# Designing a minibinder for 2-C-methyl-D-erythritol 2,4-cyclodiphosphate synthase

Sequence of the target, 2-C-methyl-D-erythritol 2,4-cyclodiphosphate synthase: MIRIGQGYDVHKLAYDRDLIIGGVKIPYEKGLLGHSDADVLLHAITDAIIGAIGAGDIGHFFPDTDMVFKDADSAELLAEIWQKVEADGFRLGNLDATIIAEKPKMAPYVEQMKLRIAELLHADSAQVNVKATTTEKLGFTGREEGIASLAVVLLEK

Starting binder: GDEDEEDLEELLEAIEQLPGEDAEAARRRALRLARRLIESDSVDDRAVSRALWRFFIRMMLDGDEEAEEAFERWRRRRREVREERRRRQ

Structure prediction before any mutation:
Amino acid sequence: MIRIGQGYDVHKLAYDRDLIIGGVKIPYEKGLLGHSDADVLLHAITDAIIGAIGAGDIGHFFPDTDMVFKDADSAELLAEIWQKVEADGFRLGNLDATIIAEKPKMAPYVEQMKLRIAELLHADSAQVNVKATTTEKLGFTGREEGIASLAVVLLEK
Amino acid sequence: GDEDEEDLEELLEAIEQLPGEDAEAARRRALRLARRLIESDSVDDRAVSRALWRFFIRMMLDGDEEAEEAFERWRRRRREVREERRRRQ
Repeated sequence: MIRIGQGYDVHKLAYDRDLIIGGVKIPYEKGLLGHSDADVLLHAITDAIIGAIGAGDIGHFFPDTDMVFKDADSAELLAEIWQKVEADGFRLGNLDATIIAEKPKMAPYVEQMKLRIAELLHADSAQVNVKATTTEKLGFTGREEGIASLAVVLLEK
Repeated sequence: GDEDEEDLEELLEAIEQLPGEDAEAARRRALRLARRLIESDSVDDRAVSRALWRFFIRMMLDGDEEAEEAFERWRRRRREVREERRRRQ
């Protein structure tokens, strides 16, 4: 059995926050706002997995904005959901994800992101692709107001 | 208090049994414990909040309606606690 899902997430950039994407801390003057570490890539992947199993979207699983501030990070959310998905007999086929950001450059960190994601999903790094693009200084990403991510996953049972 | 700590420990045990042979009994017990912790003075404690969150992720992925209702009560309870704390400061 094959299932497909897609996910999309956006977070604002702000000063005085760490920038964490794909489970990797990136040196930068700004980070992403949100509940938890606001890892936009892991959120998009989580959202895609939830979609693939027909369970709605990632927002449904956050009790409020303060919970993540105190108790959980994006990798923990993904791990909890993945444990249930695996218990239902699914495994990762592959995933393909895009980070949409004007700055900073993502290329130096992509390999680390792929390894972290593969570790979280109990998969081979060859099953995980991560890439980045700008929007050519257009729109909210081009104005450096925020960063977005898109992910597509294929699950096999 | 001590009762809340015991409830937390029992909830964590029940979560570990959710994939096992007695999953239905574990689900009922965990939901009962979760409801008690939601109404307790410990609802905003880090360990309690994390245990509740882990439980609700599992149950809501299965579409459990009673768990969905308890989750919405938890969201409201946390807002009430934050409002109460703000007024006292």

All structures and binding effects described here were computed, not measured.

## 1. L61Y

L61, on the binder's third helix, nestled against target F61, I81 and K84. With tyrosine there, the variant was predicted to bind far more weakly than the starting design. No reliable pose emerged, perhaps because the larger, hydroxyl-tipped ring did not fit this greasy site. The starting design remained the current lead.

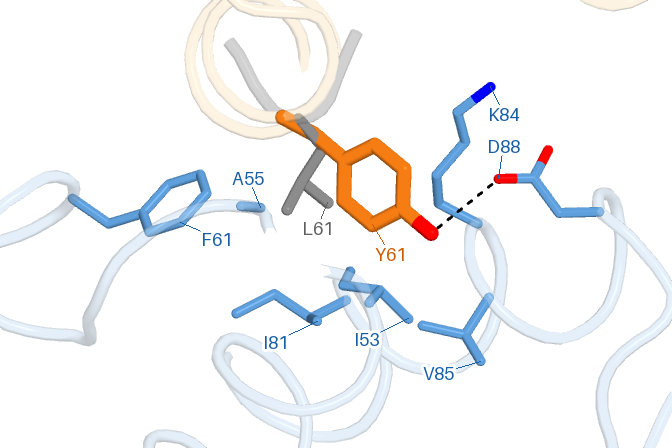
L61Y near target F61, I81 and K84, with the old side chain gray, the new one orange and target residues blue. Each close-up shows one of several predicted models, with close polar atoms joined by dashes; the text follows the consensus of the predictions, so the two can differ.

## 2. R75Q

R75, on the binder's fourth helix, lay against target P63 and hydrogen-bonded to its backbone. The variant's predicted affinity came out about even with the current lead's. Glutamine only grazed P63, suggesting that the hydrogen bond contributed little. The change was not kept.

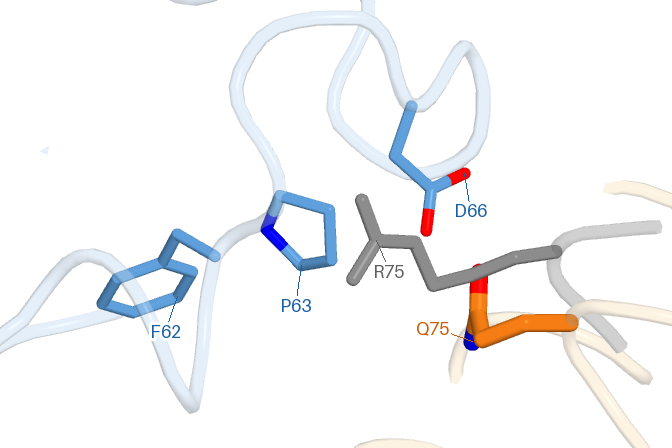
R75Q beside target F62, P63 and D66.

## 3. R50F, I57F and E68D

Binder R50 hydrogen-bonded to the backbone of target D71 and formed a salt bridge with E76. Binder I57 touched target L77 and E80, and binder E68 hydrogen-bonded to target H60. With these changes, the binder's modelled hold loosened sharply, and they were dropped. The binder could not be placed with confidence. Lost polar contacts or crowding by the new rings were both possible causes.

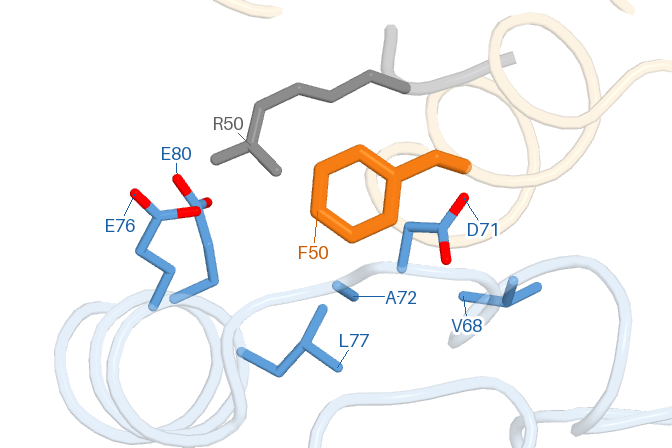
R50F near target D71, A72 and E76.

## 4. S49Y and L61Q

Binder S49 brushed target M67 and D71, while binder L61 sat against target F61, I81 and K84. Predicted binding deteriorated greatly, so neither change was kept. Again there was no trustworthy pose. Like design 1, this suggested that the site preferred leucine to a side chain with a polar tip, although the added bulk at 49 could also have been responsible.

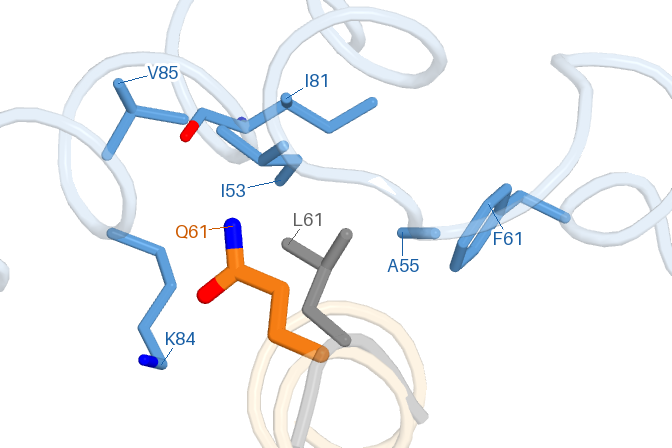
L61Q among target F61, I81 and K84, with the variant laid onto the earlier design's pose.

## 5. D62Q

Binder D62, on the third helix, formed a salt bridge with target K84. The computed verdict on binding was roughly steady, and the current lead stayed. Neutral glutamine scarcely reached K84, so the charge pair seemed dispensable, as solvent-exposed salt bridges often are.

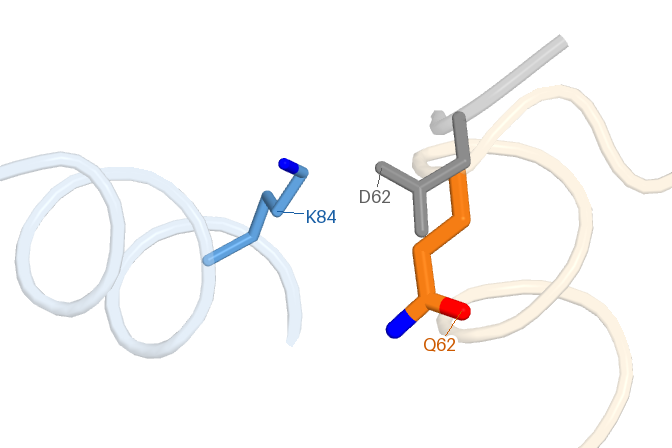
D62Q beside target K84.

## 6. R58W and R78K

Binder R58 made a salt bridge with target E80 and a hydrogen bond to Q83. Binder R78, on the fourth helix, paired with target D64 and leaned on M67. Following these changes, predicted binding was enhanced, and this design became the current lead.

W58 lay along the target helix over Q83, K84 and A87, whereas K78 only skimmed target V68. The broad tryptophan ring plausibly buried more surface than arginine had, but the two changes were not tested separately.

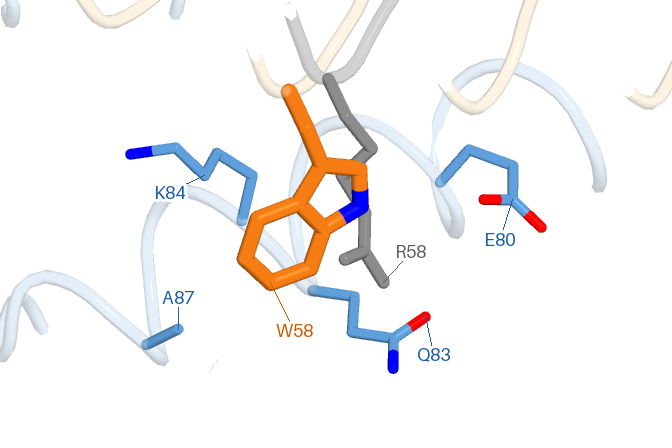
R58W against target E80, Q83, K84 and A87.

## 7. K78A

The binder's new K78 made only glancing contact with target V68. The alanine variant was predicted to bind more tightly, and it became the current lead.

A78 was equally peripheral, but binder F71 now met target F69, and binder R75 and R79 formed salt bridges with target D66. Removing a long, charged side chain may have let the fourth helix settle more favorably.

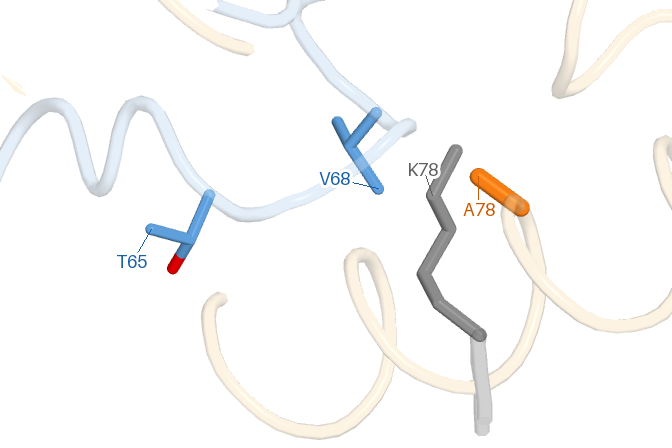
K78A near target T65 and V68.

## 8. E6R and W74F

Binder E6, on the first helix, had no lasting target contact, and binder W74 rested on target V68. Predicted affinity came out far behind the current lead's, and both changes were discarded.

Neither new residue engaged the target steadily. The pose shifted, and binder W53, M60 and R79 lost contacts with target F61, H60 and D66, respectively. The contacts did not reveal whether the smaller ring or the charge reversal was responsible.

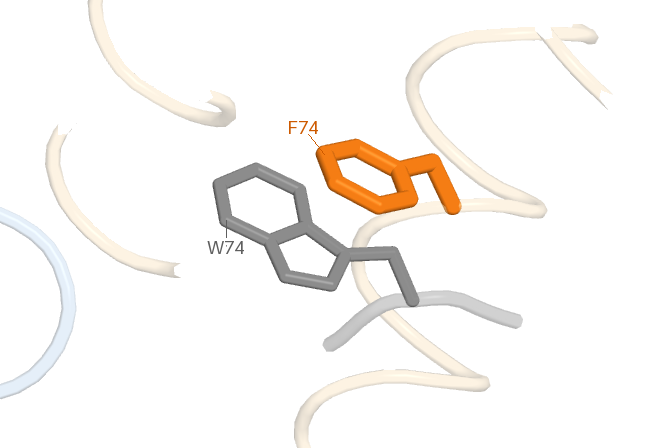
W74F, with the old binder laid onto the new pose and no target residue close enough to draw.

## 9. W53V and W58V

On the binder's third helix, W53 hydrogen-bonded to the backbone of target F61 and touched F69, L77 and E80. Binder W58 covered target Q83, K84 and A87. With both changes, the modelled hold loosened greatly, and the current lead stood.

V53 retained only target F69, and V58 only K84. Reduced coverage may have mattered, as may valine's poor fit in helices, but neither position could be blamed alone.

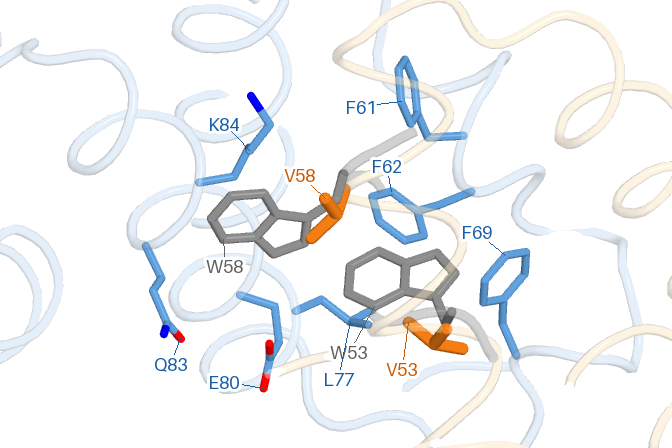
W53V and W58V near target F61, F69, L77 and K84.

## 10. W53V, M60T and D62R

Binder W53 spanned target F61, F69, L77 and E80, and binder M60 touched target H60 and F61. Binder D62 paired with target K84 but lay near the like-charged D88. Binding was expected to deteriorate markedly, so nothing was carried forward.

In a shifted pose, V53 made only faint contacts, T60 kept F61 but lost H60, and R62 lay against K84. Adjacent positive charges and β-branched residues within the helix could each have hurt.

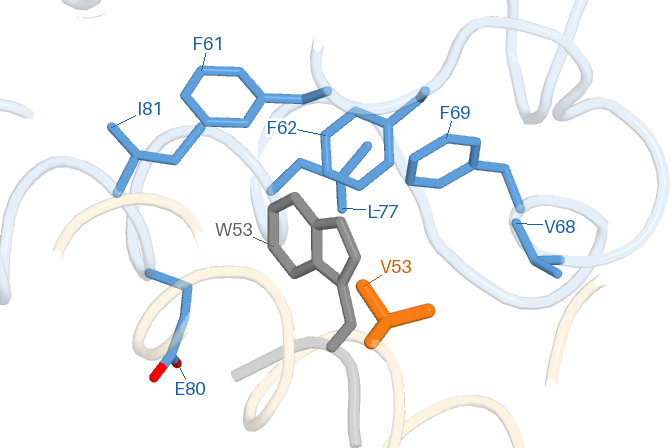
W53V near target V68, F69 and L77.

## 11. R54Y and W58Q

Binder R54 lay against target E80 and formed a salt bridge with it, while binder W58 covered target Q83, K84 and A87. The predicted verdict was much worse binding, and the changes were dropped.

Y54 still touched E80 but could not pair with its charge, and Q58 merely brushed E80 and K84. Together with designs 6 and 9, this pointed to the value of a large ring at 58, though the lost salt bridge could have contributed.

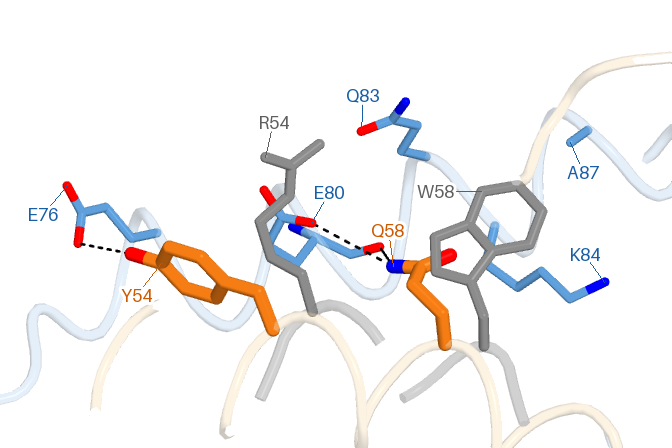
W58Q and R54Y beside target E80, Q83, K84 and A87.

## 12. R50V, W53M and E68H

Binder R50 paired with target E76, and binder E68 hydrogen-bonded to target H60. Binder W53 bonded to the backbone of target F61 and contacted F69, L77 and E80. Following these changes, computed binding was greatly reduced, leaving the current lead in place.

V50 and H68 had no stable partners, while M53 touched target F69, A72 and E80. Binder R46 picked up E76, evidently without making up the loss. As in design 3, giving up the polar contacts at 50 and 68 was a plausible cost.

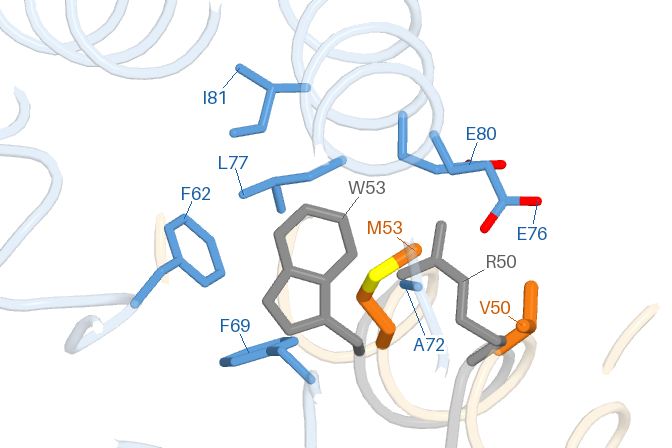
W53M and R50V near target F69, A72, E76 and E80.

## 13. R46F, W53G and W74F

Binder R46 grazed target K70 and D71, and binder W74 rested on target V68. Binder W53 still met target F61, F69, L77 and E80. This variant was predicted to bind more tightly, and it became the current lead.

The new residues themselves made only slight contacts. However, the pose shifted: binder D44 formed a salt bridge with target K70, binder S49 also met K70, and binder R50 lay against target F69. Removing the side chain at 53 may have made room for this target loop, something valine and methionine perhaps could not do. No change was isolated, and W74F had also appeared in design 8, so context probably mattered.

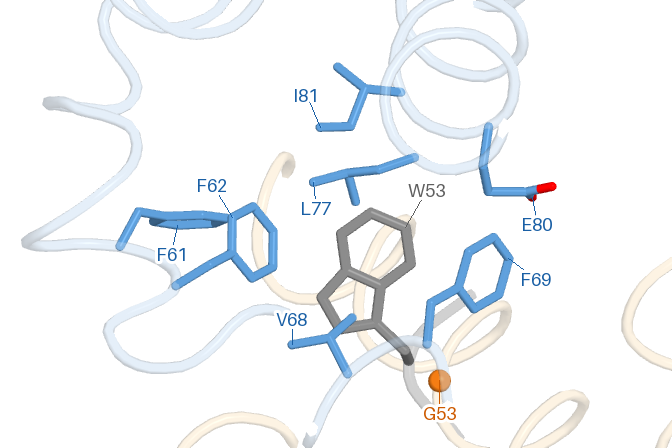
W53G near target F61, V68, F69 and L77.

## 14. F46D and G53H

Binder F46 lightly touched target K70 and D71, as binder G53 did target V68 and F69. Predicted affinity came out behind the current lead's, and the changes were not kept.

D46 had no steady partner. H53 restored the hydrogen bond to the backbone of target F61 and touched F69, but the pose moved and the newly gained contacts of binder D44, S49 and R50 disappeared. This fitted the idea that bulk at 53 obstructed that arrangement, although aspartate near target D71 might also have been repelled.

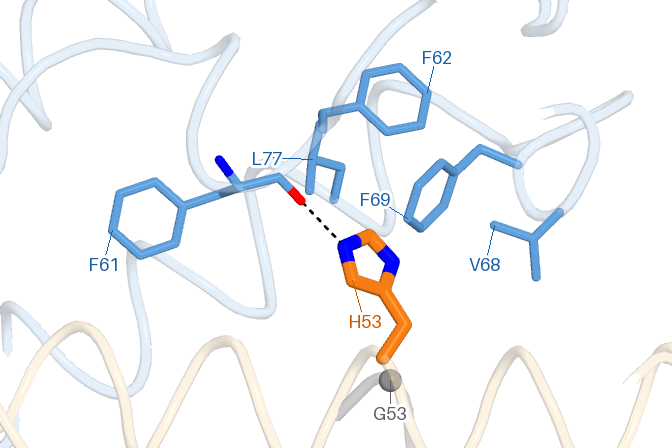
G53H near target F61, V68 and F69.

## 15. F46I, I57V and D62E

Binder F46 skimmed target K70 and D71, and binder D62 paired with target K84. Binder I57 was now surrounded by target F62, V68, F69, E80 and I81. With these changes, the modelled hold loosened sharply, and the current lead stayed.

I46 made no lasting contact, E62 preserved the salt bridge, and V57 retained only F62. Shortening a central hydrophobic side chain seemed the likeliest cause, though it was not tested alone.

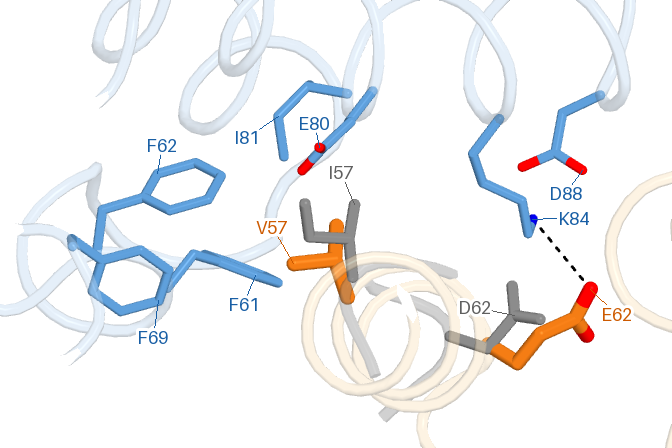
I57V and D62E near target F62, F69, I81 and K84.

## What this target wants from a binder

Design 13 was the best overall, carrying R46F, W53G, R58W, W74F and R78A. Its interface was modelled with confidence, and it was predicted to bind far better than the starting design.

Final binder: GDEDEEDLEELLEAIEQLPGEDAEAARRRALRLARRLIESDSVDDFAVSRALGRFFIWMMLDGDEEAEEAFERFRRRAREVREERRRRQ

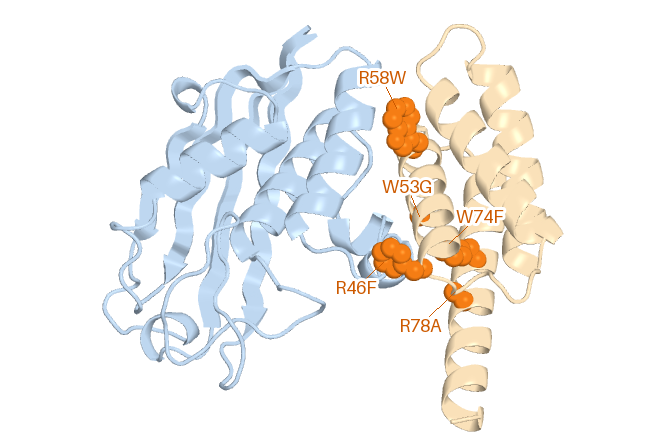
The final complex, with the target pale blue, the binder pale orange and side chains that differ from the start as orange spheres.

The predictions favored an interface carried by the binder's third helix. At its center were aliphatic side chains: I57 against target F62, V68, F69 and I81, and L61 against target F61, I81 and K84. Alongside, binder M60 touched target F61, and the broad ring of binder W58 covered target Q83, K84 and A87 while hydrogen-bonding to E80. Around this core, binder R50, R54 and D44 complemented the charges of target E76, E80 and K70, respectively.

The predictions also favored leaving room, with alanine at binder position 78 and, in combination with F46 and F74, glycine at 53. The fourth helix supplied further contacts to target M67 and V68, and binder positions 62 and 75 tolerated glutamine in the starting design.

The predictions argued most directly against tyrosine at binder position 61. With less certainty, because other changes came along, they disfavored glutamine at 61, resizing I57, shrinking W58, replacing the arginines at 50 or 54, and refilling the space at 53.